A protein surface that mixes charged and greasy side chains is awkward to bind. A partner has to cover the hydrophobic groups without stranding the charges beside them, and every polar group that gives up its water needs something in return. The target here, a BrnT family toxin, posed that problem across a site made of strands, loops and a helical stretch.

Target sequence: MAKARFEWDSEKDQDNQKKHGVSFASAQFSFTDPNRVIAEDLSHSGTEKRYYCFGRVRDGILTVRFTYRGQVIRIFGAGYWRKGRQIYEQENKIHKRASRKIKDRY

The binder was a nanobody, which began as: QVQLVESGGGLVQAGGSLRLSCAASGFTSRINSMAWFRRAPGKEREFVAAIYWILDDTFYTDSVKGRFTISRDHAKNTVSLQMNSLRPEDTAVYYCATTLMRSVKRYWGQGTRVTVSA

Predicted starting complex, target first:
């Protein structure tokens, strides 16, 4: 099984950390979430198609913006955005209104 | 199989209006977004407008902002493009496109021709 390869522009990574508090090194782990959701970003795709990956990283659902360059995933943005969390929850059938389950302590 | 059917194209004078529609069927997963692209004679297909199913977020290319409105019917899998204040440079074949969740495929309609006369 081939291991996924990632790349990014170091300056964009630094800007993303300043702006959103997320490093691209951390963002790559969204792709290890077995429940991750990938979809094309039609509004921002030109000759190079752009995609989102929505995946759990630490205590939240991270939205990772990326392109494919051959077999390599090129990350160019990442953040904990409400829209991405909502998509992830919807696609994994997670209900945001908490149905609190009472744990049995017996 | 995914099918997209466009309608509403035609001939209109500059300053006029047209409304395009696109109906989607045959999809096996949730729609992520639907969009309109256009191809003017001798040019590459370009993005016009998109609407995302979650939250109904909309996006427009700069040349159509304030003139075109994309919307969808919440009861159906259809999208509409209301085109106002049309200009001769809006002349193109307009294509509907859709993307589905958990897929990297983009699906296209056959296109509908819009001609704006001076």
């Amino acid at each position: 099984m081939a291991k996924a390869r990632f790349e990014w522009d170091s300056e964009k990574d630094q800007d993303n950390q300043k702006k959103h508090g997320v490093s691209f090194a951390s963002a790559q782990f969204s792709f290890t979430d077995p429940n991750r959701v990938i979809a094309e970003d039609l509004s921002h795709s030109g000759t190079e198609k752009r995609y989102y990956c929505f995946g759990r990283v630490r205590d939240g659902i991270l939205t990772v913006r990326f392109t494919y360059r051959g077999q390599v995933i090129r990350i160019f943005g990442a953040g904990y955005w409400r829209k991405g969390r909502q998509i992830y929850e919807q696609e994994n059938k997670i209900h945001k209104r908490a149905s609190r389950k009472i744990k049995d302590r017996y | 199989q995914v099918q997209l059917v466009e309608s509403g194209g035609g001939l209109v004078q500059a300053g006029g209006s047209l409304r395009l529609s696109c109906a989607a069927s045959g999809f096996t997963s949730r729609i992520n977004s639907m969009a309109w692209f256009r191809r003017a004679p001798g040019k590459e297909r370009e993005f016009v407008a998109a609407i995302y199913w979650i939250l109904d977020d909309t996006f427009y290319t700069d040349s159509v902002k304030g003139r075109f409105t994309i919307s969808r019917d919440h009861a159906k899998n259809t999208v509409s493009l209301q085109m106002n204040s049309l200009r001769p440079e809006d002349t193109a074949v307009y294509y509907c496109a859709t993307t589905l969740m958990r897929s990297v495929k983009r699906y296209w309609g056959q296109g509908t021709r819009v001609t704006v006369s001076a």

Residues are numbered sequentially along each chain, not by an antibody scheme. All structures and effects on binding came from a computer model's assessment of the interface, and none was measured. Each mutant was made from, and compared with, the best design up to that point, called the baseline.

R106Y, in the binder's CDR3 loop, ranked lower than the starting design. The model could not place either version on the target with confidence, so no contact could explain the cost of trading a positive charge for an aromatic ring.

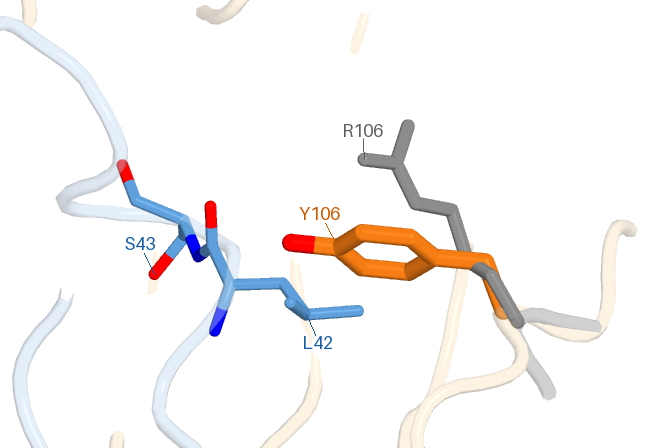
R106Y near target Leu42 and Ser43, with the old binder overlaid on the new pose, the old side chain in gray, the new one in orange and target residues in blue. These views use one predicted model apiece and draw its polar contacts as dashes; the text goes by what most predictions agree on, which may be fewer bonds.

R102N, also in CDR3, was predicted to be harmless but no help, and was not kept. With the binding orientation still uncertain, the tie said little about what this position needed.

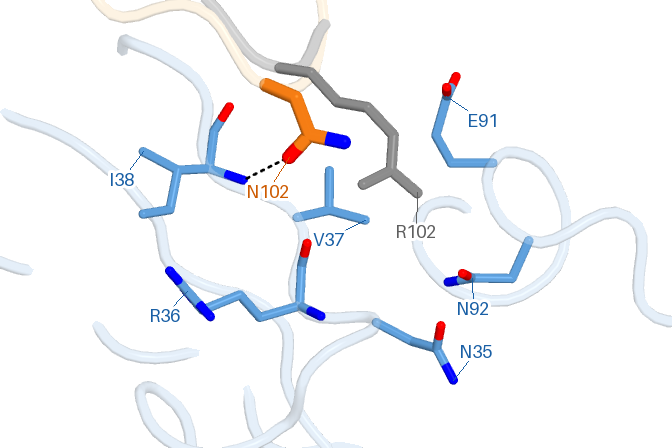
R102N beside target Asn35 to Ile38, Glu91 and Asn92.

In CDR1, R30Y came out behind in the prediction. A flexible cation became a stiff, neutral ring, but there was no dependable complex in which to trace the effect.

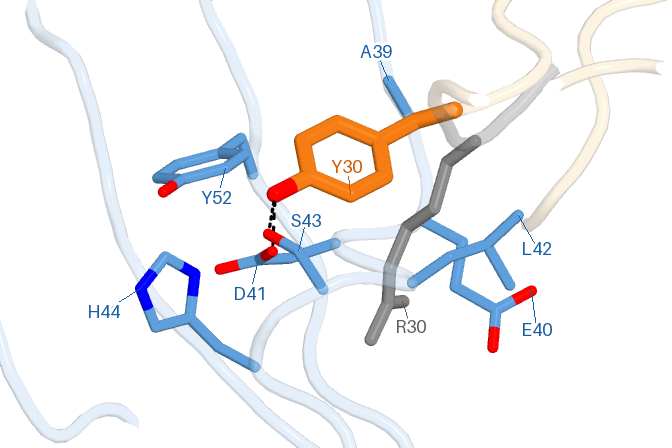
R30Y near target Ala39 to His44 and Tyr52, with the old binder overlaid on the new pose.

D57Y in CDR2 and T99F in CDR3 were together predicted to be harmful. Both put aromatic bulk in place of a small polar side chain. The binder's placement remained unresolved, and neither mutation could be blamed alone.

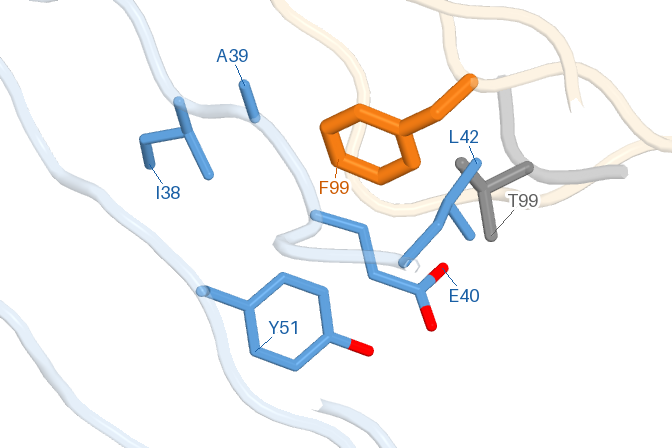
T99F among target Ile38, Ala39, Glu40, Leu42 and Tyr51.

R102L made the nanobody less likely to bind, by the model. Hydrophobic leucine fared worse than polar asparagine had, which hinted at a preference for polarity, though no reliable structure backed that up.

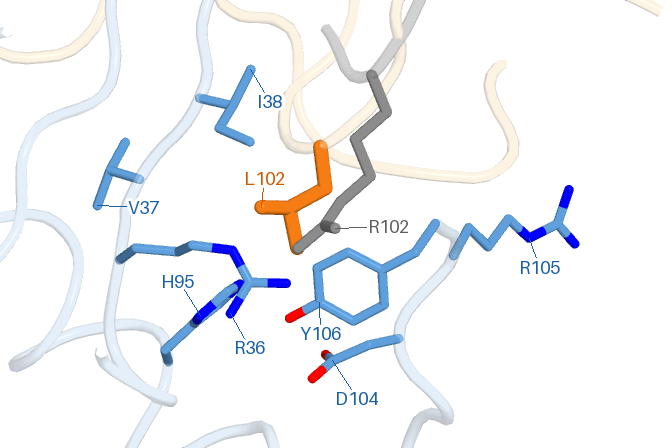
R102L with target Arg36 to Ile38, His95 and Asp104 to Tyr106.

The pair I54L and A97K also ranked lower. One mutation rearranged a hydrophobic side chain in CDR2, and the other added a long cation at the base of CDR3. The modelled complex was too uncertain to show why, and the starting design remained the baseline.

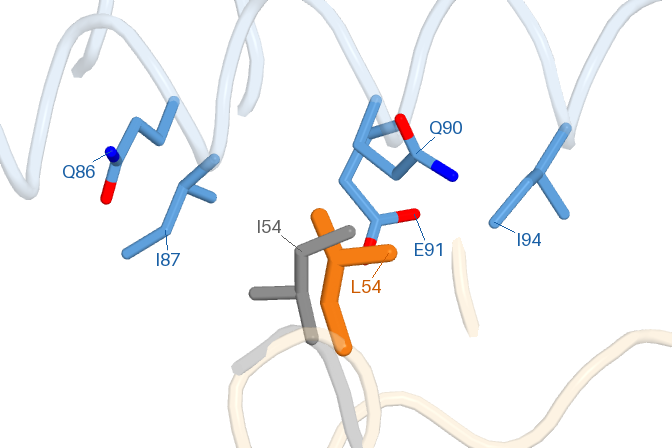
I54L near target Gln86, Ile87, Gln90, Glu91 and Ile94, with the old binder overlaid on the new pose.

Y52E and L55S, both in CDR2, came out far ahead in the prediction, and the nanobody now settled into a well-defined position. Its Glu52 formed a salt bridge with target Lys83, despite lying near the like charge of target Asp41, while its Ser55 only grazed the lysine. Polar side chains plausibly suited this charged patch better than a ring and a leucine, although the two mutations were not tested separately. Both were carried forward.

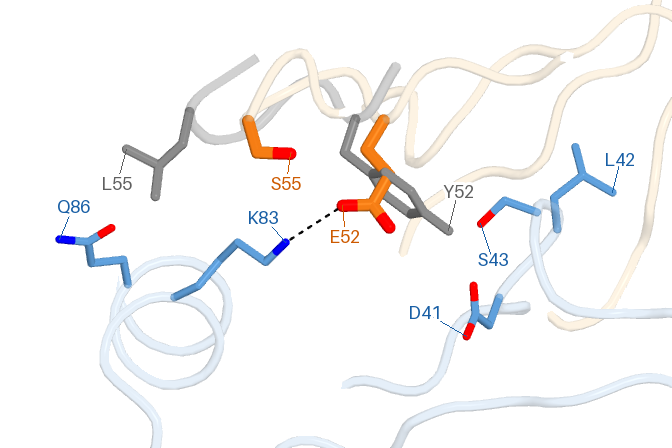
Y52E and L55S with target Asp41, Leu42, Ser43, Lys83 and Gln86.

Against this new baseline, M101H in CDR3 ranked far lower. The binder's Met101 had rested against target Val37, Ile87 and Glu91, between a strand and the helix. With histidine the model lost confidence in the complex, perhaps because a rigid ring could not fit where a flexible chain had.

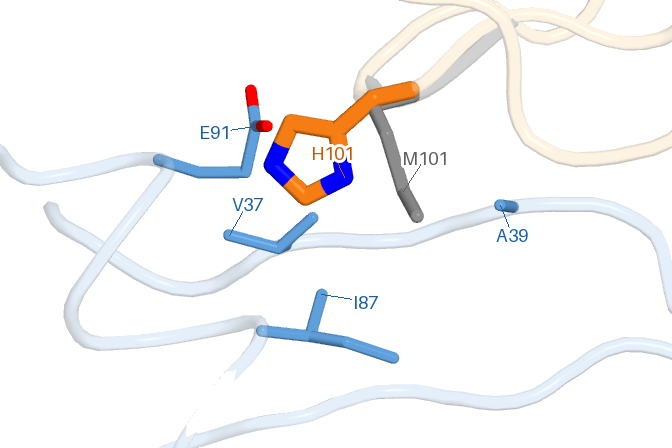
M101H overlaid on the earlier design's pose, with target Val37, Ala39, Ile87 and Glu91.

R106M was expected to reduce affinity sharply. The binder's Arg106 had made a salt bridge with target Glu40 and leaned on Leu42, albeit close to the target's positive Lys49. Methionine offered a long chain without the charge, and no clear binding mode survived. The salt bridge seemed to be worth more than any relief from repulsion.

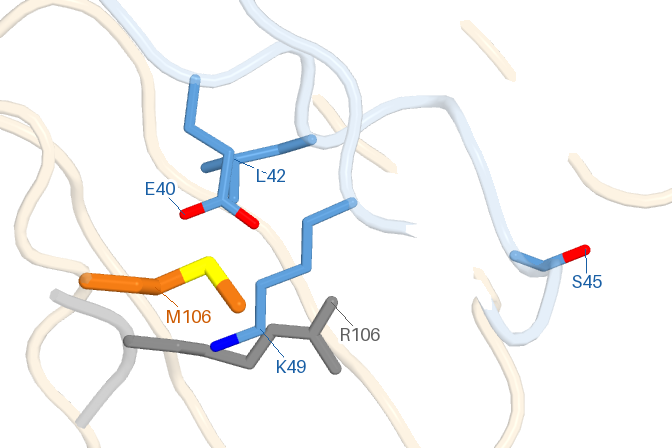
R106M beside target Glu40, Leu42, Ser45 and Lys49.

V104W, in CDR3, came out behind in the prediction. Valine had touched target Tyr51, and tryptophan reached target Ile38 and Phe66 as well. However, the binder's Ser103 lost its backbone hydrogen bond to target Ile38, and its Arg30 and Met101 lost their packing against target Glu91 and Val37, respectively. The large ring apparently gained its contacts by disturbing others.

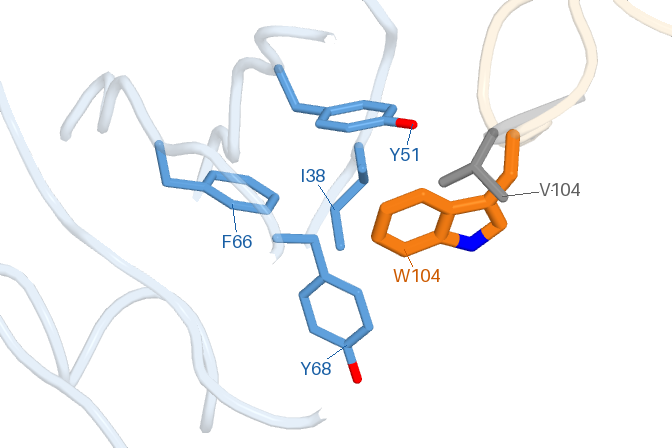
V104W among target Ile38, Tyr51, Phe66 and Tyr68.

Combining L100W with V104E was predicted to be harmful. Binder position 100 only brushed target Ala39, whether as leucine or tryptophan. The new Glu104 lay against target Ile38, Tyr51 and Tyr68 and hydrogen-bonded to Tyr68, but the backbone bond from binder Ser103 to target Ile38 disappeared again. That shared loss suggested that main-chain pairing mattered more than extra side-chain contact.

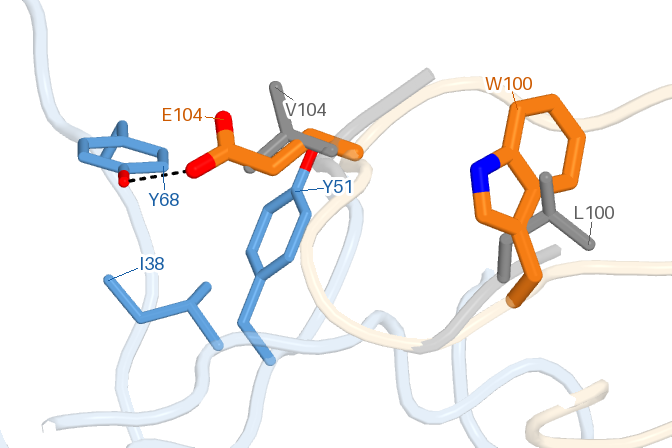
V104E and L100W, with target Ile38, Tyr51 and Tyr68.

The mutant carrying F59Y and R102M was far less likely to bind, by the model. In the baseline, Phe59 of CDR2 covered target Ser43 and His44. The binder's Arg102 hydrogen-bonded to target Asn92 and the backbones of Arg36 and Glu91, lay against Val37 and paired its main chain with Ile38. The mutant could not be placed reliably. Methionine's lack of side-chain hydrogen-bond donors was a likely cause, but the added hydroxyl at 59 may have contributed.

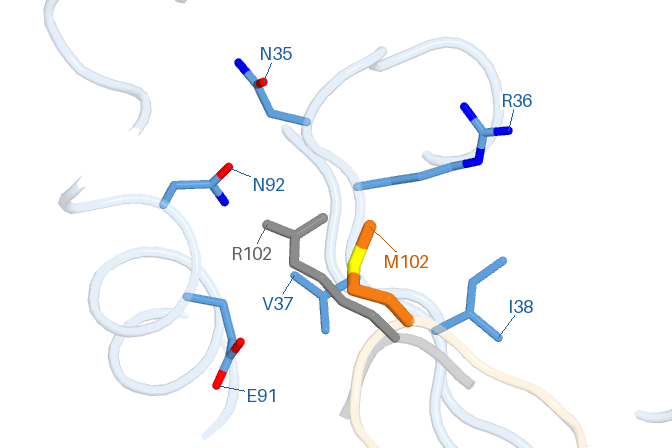
R102M with target Asn35 to Ile38, Glu91 and Asn92.

T99S, which removed a single methyl group from CDR3, was expected to enhance affinity greatly. Serine kept threonine's packing against target Glu40 and Leu42 and added a hydrogen bond to the Glu40 backbone, although the binder's Phe37 lost touch with Leu42. Without the methyl, the hydroxyl was probably freer to turn toward the target strand. This mutant became the baseline.

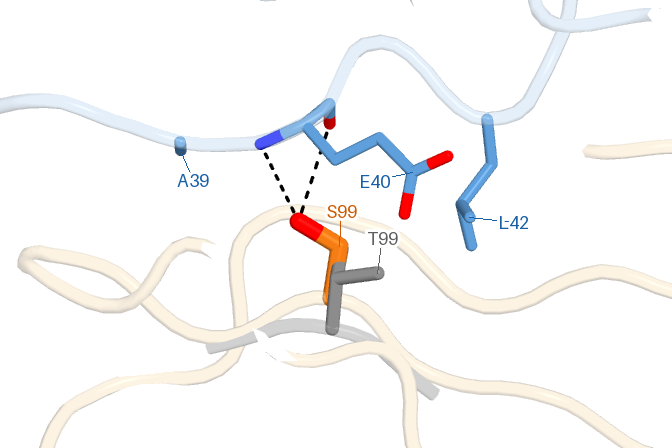
T99S next to target Ala39, Glu40 and Leu42.

R102Q ranked lower. Glutamine preserved the main-chain pairing with target Ile38 and hydrogen-bonded to Glu91, but gave up arginine's bonds to target Asn92 and the Arg36 and Glu91 backbones. Neither it nor the binder's Met101 still packed against target Val37. The shorter, neutral amide seemed unable to reach as many partners at once.

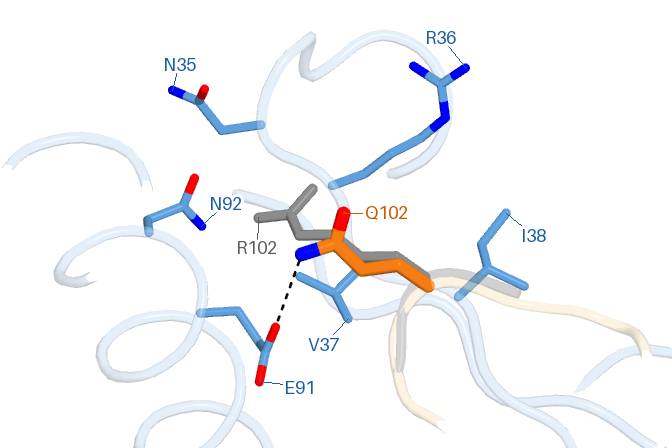
R102Q alongside target Asn35 to Ile38, Glu91 and Asn92.

A35L, in CDR1, was predicted to be very harmful. The binder's alanine already touched target Leu42, and with leucine the model found no convincing arrangement. There was probably no room for a larger group, however well two leucines matched chemically.

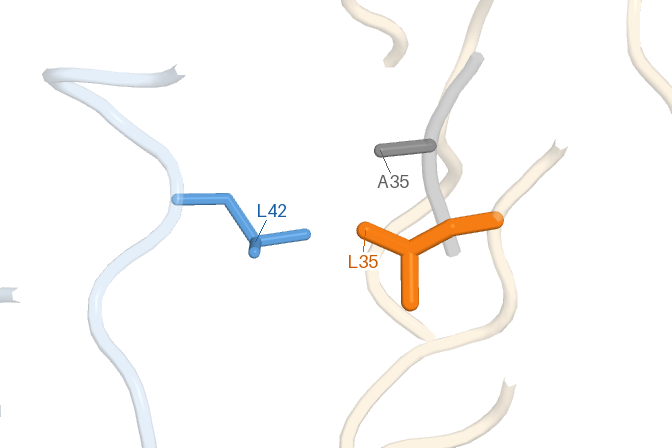
A35L beside target Leu42.

Together, R102K and R106I came out far behind in the prediction, leaving the complex ill-defined. Lysine kept the charge at 102 but lacked arginine's broad hydrogen-bonding head, and isoleucine at 106 could not form the salt bridge to target Glu40. Either loss, or both, could have been responsible.

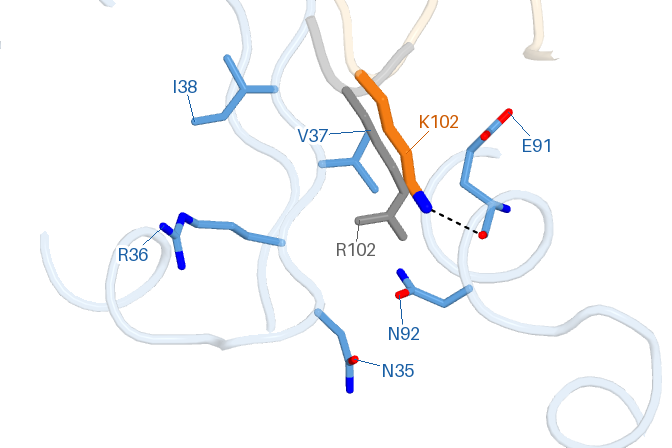
R102K near target Asn35 to Ile38, Glu91 and Asn92.

M101N was predicted to be helpful, and it joined the baseline. Asparagine gave up methionine's contact with target Ile87, stayed against Val37 and Glu91, and added a hydrogen bond to Glu91. The binder's Arg102 exchanged its bond to the Glu91 backbone for a salt bridge with that residue and gained a bond to the backbone of target Asn35. In CDR1, Arg30 gained a hydrogen bond to the backbone of target Gln90, while Asn32 lost one to that of target Glu40. Since histidine had fared badly here, the benefit probably came from small size as well as polarity.

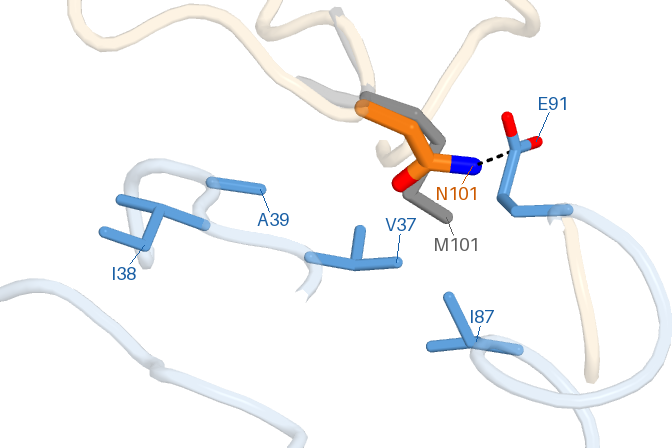
M101N among target Val37, Ile38, Ala39, Ile87 and Glu91.

A97S ranked far lower. The binder's Ala97 had made only glancing contact with target Leu42, yet adding a hydroxyl left the model unsure where the nanobody sat. The contacts did not explain so large an effect.

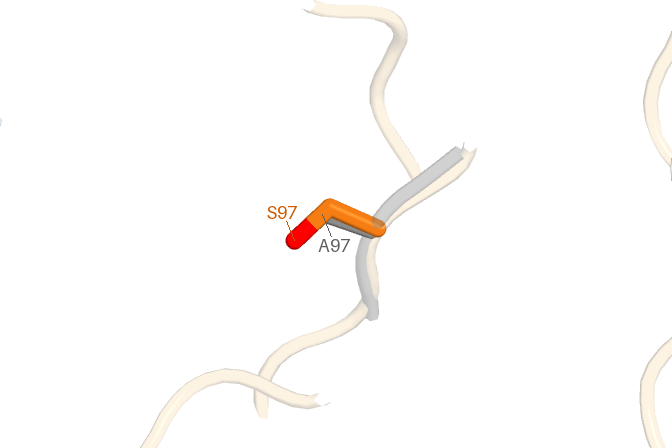
A97S overlaid on the earlier design's pose, with no target residue close enough to be drawn.

R30Y, now tried in a well-defined complex, was expected to reduce affinity. Tyrosine still lay against target Gln90 and Glu91 and made a backbone hydrogen bond to Glu91, but arginine's salt bridge to Glu91 and its bond to the Gln90 backbone were gone. Elsewhere, binder Arg102 lost its bond to target Asn35, and binder Glu52 came close to the like-charged target Asp41. A cation appeared to be the better partner for this acidic spot on the helix.

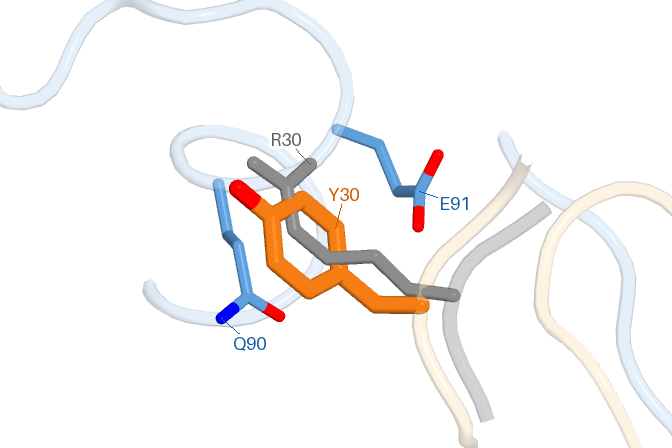
R30Y beside target Gln90 and Glu91.

The best design overall carried Y52E, L55S, T99S and M101N. It ranked far higher than the start and had a confidently predicted interface.

Its sequence was: QVQLVESGGGLVQAGGSLRLSCAASGFTSRINSMAWFRRAPGKEREFVAAIEWISDDTFYTDSVKGRFTISRDHAKNTVSLQMNSLRPEDTAVYYCATSLNRSVKRYWGQGTRVTVSA

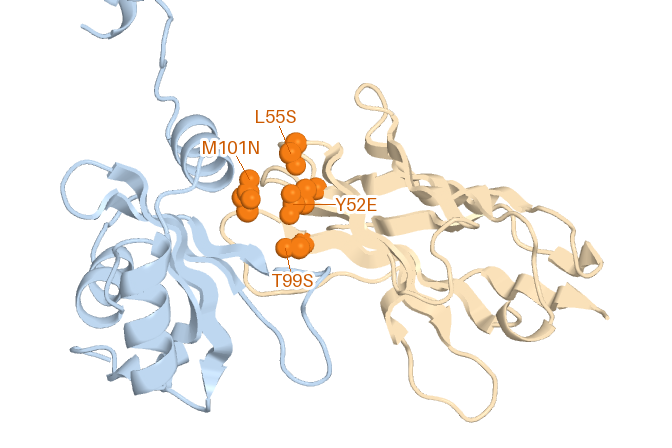
The whole final complex, with the target in pale blue, the binder in pale orange and the side chains that differ from the start as orange spheres.

The predictions favored a binder whose CDR3 paired with the target's strand, through backbone bonds from positions 102 and 103 to target Ile38 and a bond from serine at 99 to the backbone of target Glu40. Around that pairing they favored complementary charges: arginines at 30 and 102 for target Glu91, arginine at 106 for target Glu40, and acidic side chains at 52 and 57 for target Lys83, with a small serine nearby at 55. A compact amide suited position 101. Hydrophobic cover came from the binder's Ala35 and Phe47 on target Leu42, Phe59 on target Ser43 and His44, Ile54 on target Gln86 and Ile87, and Val104 on target Tyr51 and Tyr68.

Once the complex was well defined, the predictions argued against replacing any of those three arginines, enlarging the alanines at 35 and 97, or putting a ring at 101 or 104. Extra contact at 104 brought no predicted gain when the backbone pairing beside it was lost.